# A minibinder against a Mesorhizobium FMN-binding negative transcriptional regulator

Target sequence: MYTKPEFAPLSRDEVFGLIEAAAFATVVTAGPQGLVVSHLPFVLDRDRGPNGTLVSHLARANPHSALIAEGRETVAIFHGPHGYISPSWYPRNPVRDSAPTWNFAVVHCHGLPLPLDDRATARHLLQLVDVLEKDRDDRWRMRELGPGGMERRIPHIIGFDMPIGQIQDGAG

Starting binder, 79 residues: SFVDERKAALRVARAYRRRRYATEILRRMGIKPGSPEFIAALREVLRIIEENPDGGPDEDDEEVARRYVEEALAELRRQ

Co-folded model of the target and the binder:
Amino acid sequence: MYTKPEFAPLSRDEVFGLIEAAAFATVVTAGPQGLVVSHLPFVLDRDRGPNGTLVSHLARANPHSALIAEGRETVAIFHGPHGYISPSWYPRNPVRDSAPTWNFAVVHCHGLPLPLDDRATARHLLQLVDVLEKDRDDRWRMRELGPGGMERRIPHIIGFDMPIGQIQDGAG
Amino acid sequence: SFVDERKAALRVARAYRRRRYATEILRRMGIKPGSPEFIAALREVLRIIEENPDGGPDEDDEEVARRYVEEALAELRRQ
């Protein structure tokens, strides 16, 4: 990943903060017929493994799930804030010869995922809801699905975790 | 400290290489990728790696990964 030389690398806490704030990632796995892409929400377990561990889930019907079960090379891409900067916004300049640019922050997390069993998948779903709902005034809670609600959904999804093996970041 | 950060970085890179080798070793052994045995073996290897962050620091990563795979398969077969 290329980054402009004038931007310092993010600290570990800044990287983790970006991952947690974005929560949603583009996930790319190298498959035998090319790259497979999904867009998934993540929870970061900062304390599991040397670089932390990402946890997510996807539909079993998604063909991407098979590649995850095979432990194939995967990257999760988390985007922070970004914005277009028009040359027209610079102080008045008769020449207007500055090119457009973008400010952005991004983190790439490389690893080899592994499927979770149903119990661990259920724990992840509860954790995900807690994280995503924690700051809302009228929180939705998993129990609102009624008795057996989660149990009816578990057969259709597969949870996975991915210890982070390599982190690449770029920021402005 | 600087020494501590470098040691942590070496542990991460070593764990990642060994996890990658373990996947390839299981595949070469003919254990079907994505099968219950494949997944359970890799989960056990990951546990061993995480419990031994400084295990065999000067050893060849593929040789260490092979030992971990053999240990993992033996453990699963005892169950």

## The site

The binder's first helix lay across the target's Pro50 loop and the strands bearing His110 and Gly165, reaching Glu73. Its second helix met target Glu70, Leu114, Pro115, Asp161 and Pro163.

All structures and outcomes here were model predictions, plausible but never checked by experiment. Each candidate carried swaps in the binder and was compared with the parent, the best design up to that point.

## The first helix

Upon swapping alanine 8 to asparagine and arginine 11 to serine, the complex was predicted to form more readily. Neither old residue had held a steady contact. Asn8 now rested on target Pro50, and binder Glu50 gained a salt bridge to target Arg48. This candidate became the parent.

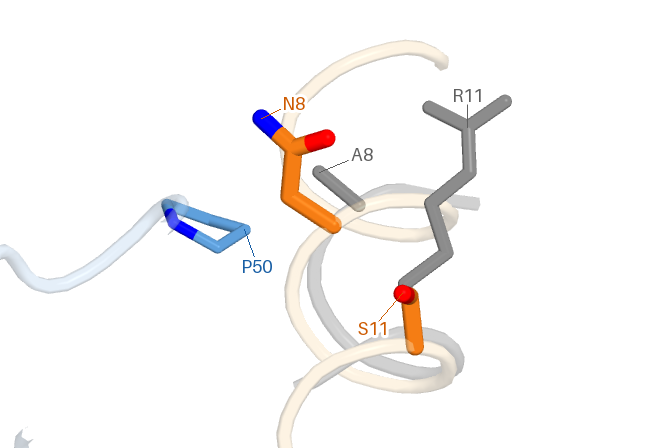
Alanine 8 to asparagine and arginine 11 to serine beside target Pro50, with old side chains gray, new ones orange and target residues blue. These views use one predicted model apiece and draw its polar contacts as dashes; the text counts only contacts that most of the models share.

With valine 12 to glycine, arginine 19 to methionine, threonine 23 to arginine and alanine 74 to glutamate, the binder's hold was expected to tighten. Arg23 hydrogen-bonded to the backbone of target Glu70 and Gly71, where threonine had only grazed Glu70. Positions 12 and 19 gave up most of their contact, but binder Glu5 reached target Arg12 and Ser11 settled on target Pro50. Removing the valine may have let the helix sit closer. All four swaps were carried forward.

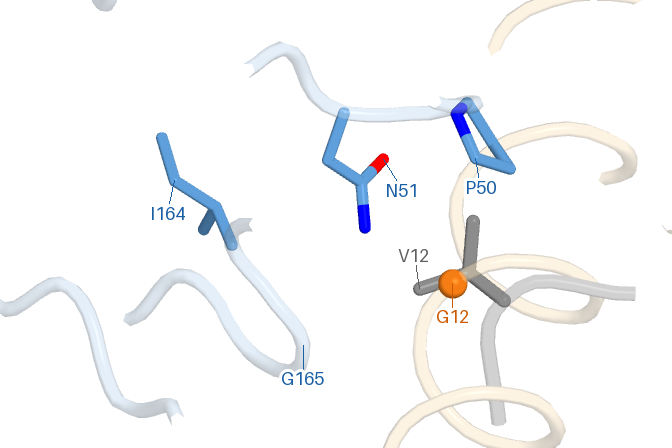
Valine 12 to glycine, with target Pro50, Asn51, Ile164 and Gly165.

## The Glu70 and Pro50 regions

According to the prediction, the candidate with arginine 23 to isoleucine and isoleucine 39 to arginine bound far worse than the parent. Ile23 lay against target Gly71 and Leu112, but its hydrocarbon side chain could not replace arginine's hydrogen bonds, a likely cost. Arg39 kept the contact with target Pro115 and added Ala69.

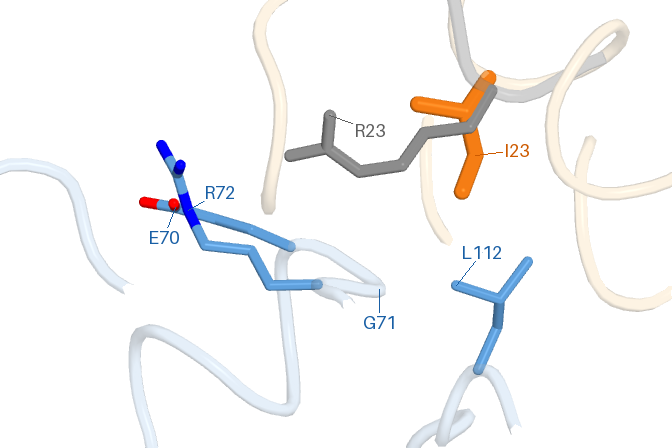
Arginine 23 to isoleucine, with target Glu70, Gly71, Arg72 and Leu112.

Following phenylalanine 38 to tryptophan and glutamate 44 to glutamine, predicted binding was about as tight as the parent's. Tryptophan, whose ring carries an NH, kept the packing on target Glu70 and added a hydrogen bond to its backbone, to no clear benefit. Position 44 stayed out of contact, and the parent was retained.

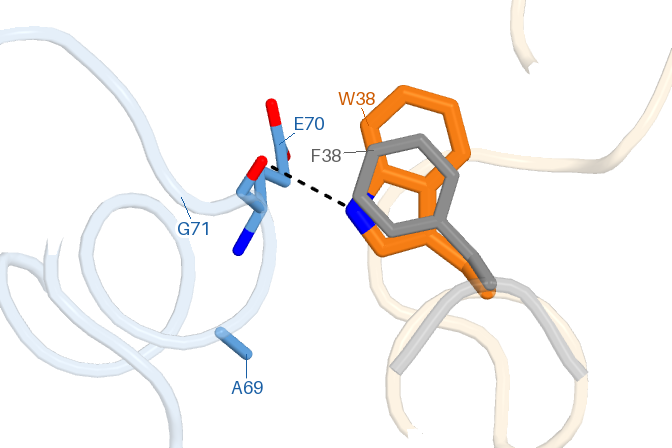
Phenylalanine 38 to tryptophan, with target Ala69, Glu70 and Gly71.

Glutamate 5 to phenylalanine, glycine 12 to proline, alanine 13 to arginine and leucine 42 to phenylalanine together appeared to impair modelled binding. Phe42 added target Leu112 and Pro12 pressed on target Pro50, but the first helix lost its links from position 5 to target Arg12, from Asn8 and Ser11 to Pro50, and from the backbone of residue 13 to Gly165. Proline, which disrupts helices, may have contributed.

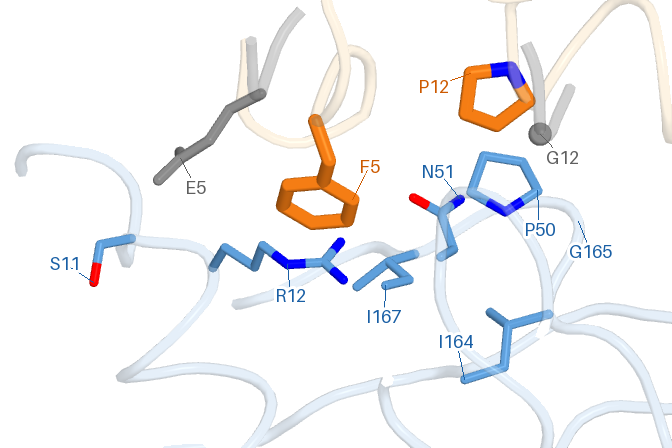
Glycine 12 to proline and glutamate 5 to phenylalanine, with target Arg12, Pro50, Asn51 and Gly165.

Upon swapping arginine 20 to threonine and isoleucine 39 to valine, the complex was predicted to form about as readily. Valine still covered target Pro115. The salt bridge from position 20 to target Glu73 vanished, so it seemed dispensable, perhaps offset by binder Tyr16 and Met19 packing on target Leu112. Neither swap was kept.

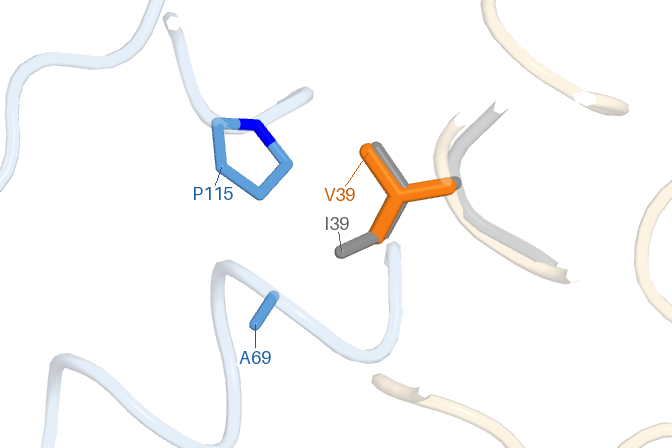
Isoleucine 39 to valine, with target Ala69 and Pro115.

With serine 11 to arginine and glycine 12 to leucine, the hold was expected to loosen greatly. Leu12 packed on target Asn51 and Gly165, while positions 8 and 11 left target Pro50 and Glu5 left target Arg12. The added bulk probably propped this end of the helix away.

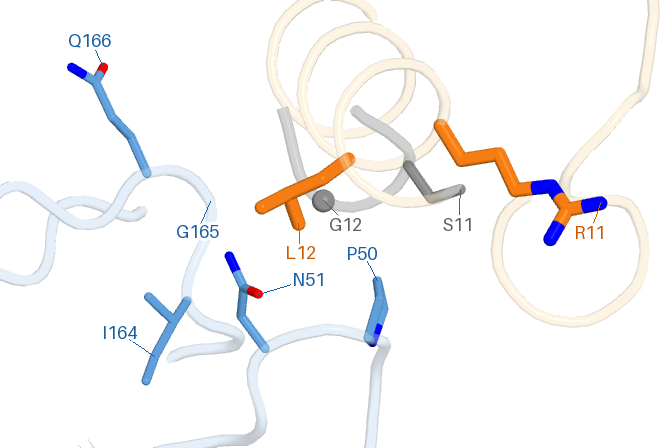
Glycine 12 to leucine and serine 11 to arginine, with target Pro50, Asn51 and Gly165.

## The second helix

The prediction had the candidate with glutamate 5 to tyrosine, alanine 9 to threonine, arginine 43 to leucine and glutamate 50 to aspartate binding far worse than the parent. The model could not place it reliably. In the parent, Arg43 had hydrogen-bonded to the backbone of target Leu114 and Pro115 and paired with Asp161. Leucine could do neither, though the other swaps might share the blame.

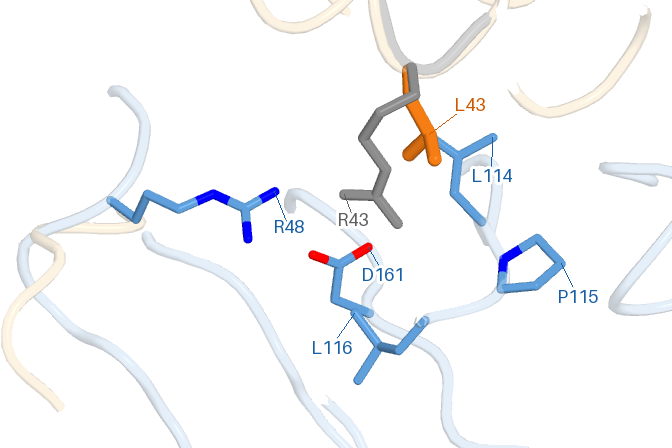
Arginine 43 to leucine, overlaid on the parent's pose, with target Arg48, Leu114, Pro115 and Asp161.

Following asparagine 8 to histidine, glycine 34 to histidine, phenylalanine 38 to leucine and arginine 43 to alanine, predicted binding was much weaker. Again no dependable arrangement emerged. Losing Arg43 was the common thread, although the parent's contacts with target Pro50 and Glu70 were also at stake.

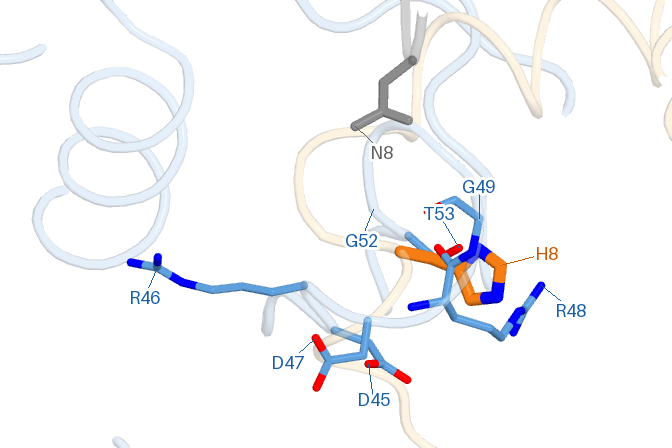
Asparagine 8 to histidine, overlaid on the parent's pose, with target Asp47, Arg48, Gly49 and Gly52.

Arginine 6 to glutamate, phenylalanine 38 to tryptophan, isoleucine 48 to arginine and leucine 76 to valine appeared to have little effect on modelled binding. Only Trp38 touched the target, repeating its hydrogen bond to the Glu70 backbone. The parent stayed in place.

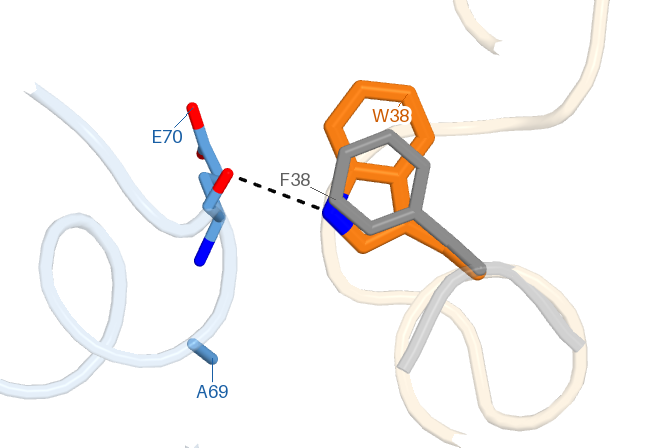
Phenylalanine 38 to tryptophan, with target Ala69 and Glu70.

## Around target Glu73

Upon swapping glutamate 5 to glutamine, tyrosine 16 to histidine, phenylalanine 38 to methionine and glutamate 50 to asparagine, the complex was predicted to form less readily. His16 kept tyrosine's contacts and hydrogen-bonded to target Glu73. The losses more likely lay elsewhere: Gln5 dropped the hydrogen bond to target Arg12, Met38 left target Glu70, and neutral Asn50 could not form the salt bridge to target Arg48.

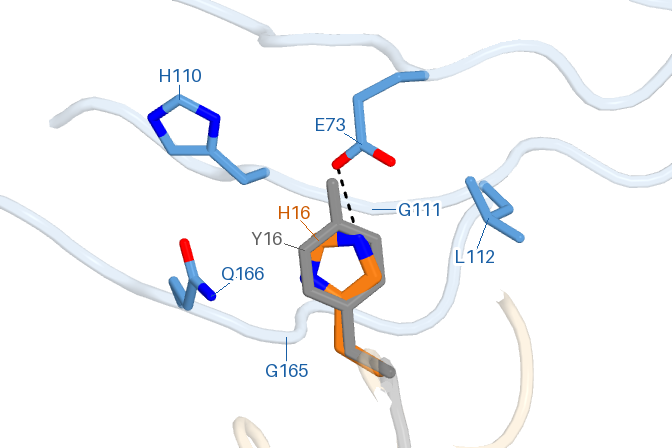
Tyrosine 16 to histidine, with target Glu73, His110, Gly111, Leu112 and Gly165.

With glutamate 5 to aspartate, arginine 20 to valine, arginine 23 to alanine and phenylalanine 38 to tryptophan, the hold was expected to loosen sharply. Asp5 and Trp38 preserved their predecessors' contacts, while Val20 lost the salt bridge to target Glu73. Since that bridge had been spared before, the likelier cause was Ala23, unable to bond to the backbone of target Glu70 and Gly71.

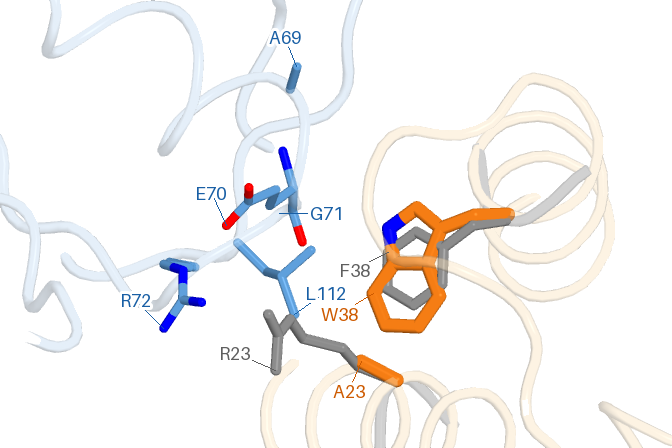
Arginine 23 to alanine and phenylalanine 38 to tryptophan, with target Glu70, Gly71, Arg72 and Leu112.

According to the prediction, the candidate with alanine 13 to serine, arginine 20 to isoleucine, phenylalanine 38 to leucine and glutamate 50 to asparagine bound far worse than the parent. Its position on the target was uncertain. The swaps removed the charged partners of target Glu73 and Arg48 and the ring on Glu70, so several losses may have added up.

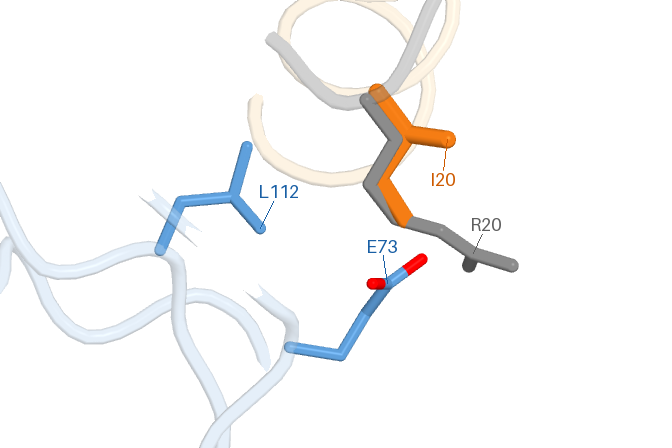
Arginine 20 to isoleucine, with target Glu73 and Leu112.

## The first helix against target Arg12 and Gly165

Following asparagine 8 to glutamate, serine 11 to arginine, glycine 12 to proline and isoleucine 49 to methionine, predicted binding was weaker. Arg11 and Pro12 both touched target Pro50, but Glu8 did not, and Met49 made no steady contact. Binder Glu5 let go of target Arg12, as it had with leucine at position 12.

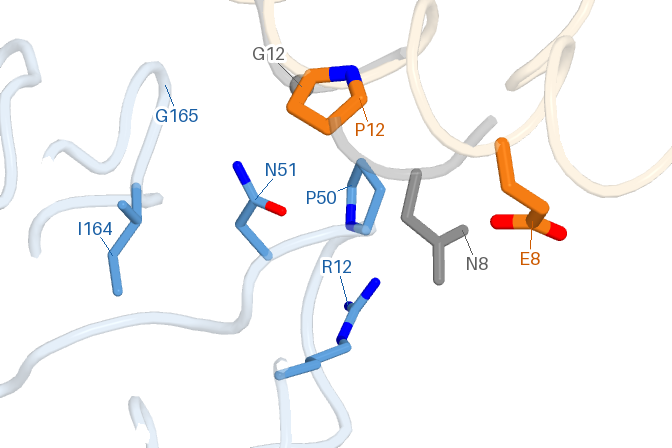
Glycine 12 to proline and asparagine 8 to glutamate, with target Arg12, Pro50, Asn51 and Gly165.

Alanine 9 to serine with glycine 12 to tyrosine appeared to impair modelled binding severely. Tyr12 hydrogen-bonded to target Arg12 and packed on Pro50 and Asn51, but the binder shifted, and Glu5, Asn8 and position 9 lost contact. The ring apparently found room only by displacing the helix.

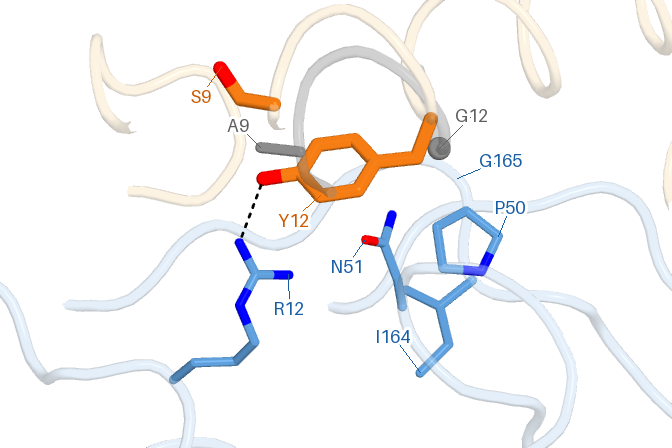
Glycine 12 to tyrosine and alanine 9 to serine, with target Arg12, Pro50, Asn51 and Gly165.

Upon swapping glutamate 5 to aspartate, tyrosine 21 to alanine, phenylalanine 38 to tryptophan and proline 57 to isoleucine, the complex was predicted to form more readily. The shorter Asp5 added a hydrogen bond from its own backbone to target Arg12. Trp38 bonded to target Glu70, and Tyr16 gained target Glu73 and Leu112. Those last gains had also appeared in neutral candidates, pointing to Asp5 or to indirect effects of positions 21 and 57, which were out of contact. This became the parent.

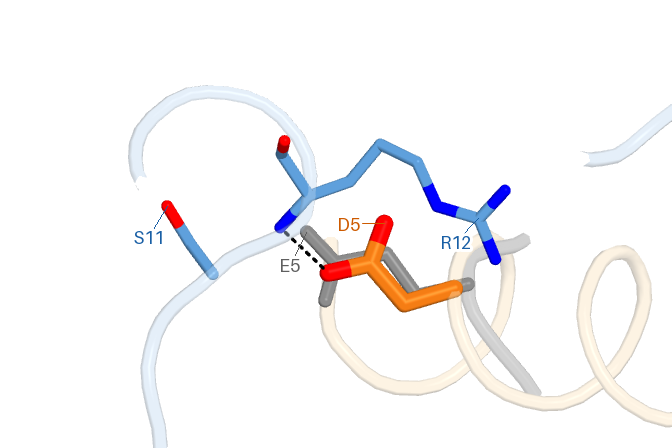
Glutamate 5 to aspartate, with target Ser11 and Arg12.

With glycine 12 to leucine, tyrosine 16 to histidine, arginine 20 to isoleucine and arginine 23 to tyrosine, the hold was expected to loosen drastically. No convincing placement was found. The candidate plausibly crowded position 12 while giving up both arginines' polar links to target Glu70, Gly71 and Glu73.

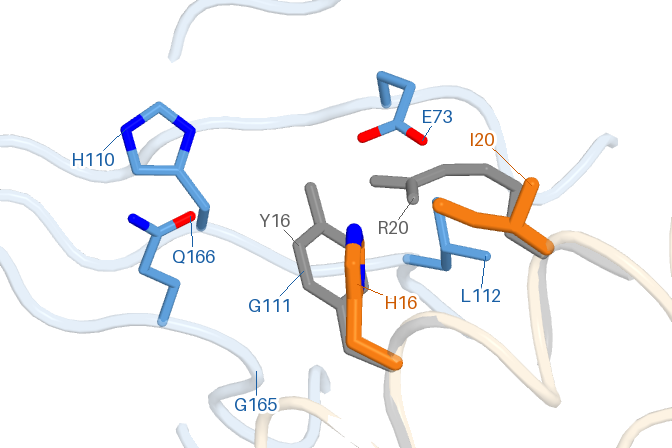
Tyrosine 16 to histidine and arginine 20 to isoleucine, overlaid on the parent's pose, with target Glu73, His110 and Leu112.

The prediction had the candidate with glycine 12 to methionine, arginine 23 to glutamine, proline 33 to alanine and leucine 46 to methionine binding far worse than the parent. Ala33 and Met46 kept the old contacts, but Gln23 bonded only to target Gly71. Met12 packed against target Asn51 and Ile164 to Gln166, while Asp5 lost its side-chain grip on target Arg12 and Ala13 its backbone bond to Gly165, again suggesting crowding.

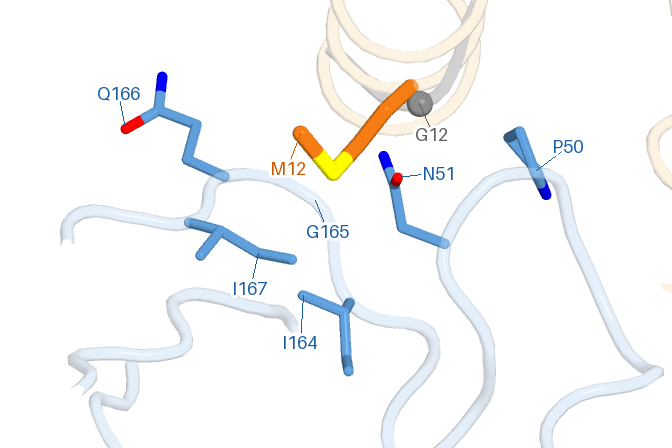
Glycine 12 to methionine, with target Asn51, Ile164, Gly165 and Gln166.

## The whole interface

The best design was the parent that acquired Asp5, Ala21, Trp38 and Ile57. Its interface was confidently modelled, and it was predicted to bind far better than the starting design.

Final binder: SFVDDRKNALSGARAYRRMRAAREILRRMGIKPGSPEWIAALREVLRIIEENPDGGIDEDDEEVARRYVEEALEELRRQ

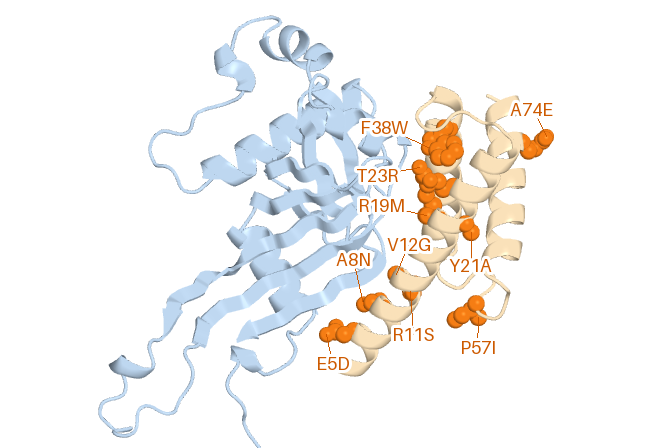
The final complex, with the target pale blue, the binder pale orange and side chains that differ from the start as orange spheres.

The predictions favored a first helix lying close to the target: aspartate at binder position 5 against target Arg12, small polar residues at 8 and 11 on Pro50, glycine at 12, and Ala13 bonding backbone to backbone with Gly165. Tyr16 supplied a ring over target His110 to Leu112 and a hydrogen bond to Glu73. Arginines at 23 and 43 offered long hydrogen-bond donors to exposed target backbone, despite nearby target arginines. The second helix suited an aromatic at 38 on target Glu70, aliphatic residues at 39, 42 and 46 over Pro115, Leu114 and Pro163, and glutamate at 50 opposite Arg48.

Because swaps always came in groups, individual roles remained inferences. The predictions tolerated threonine at 20 together with valine at 39, but consistently disfavored candidates that put bulk or proline at 12 or replaced Arg23, Arg43 or Glu50.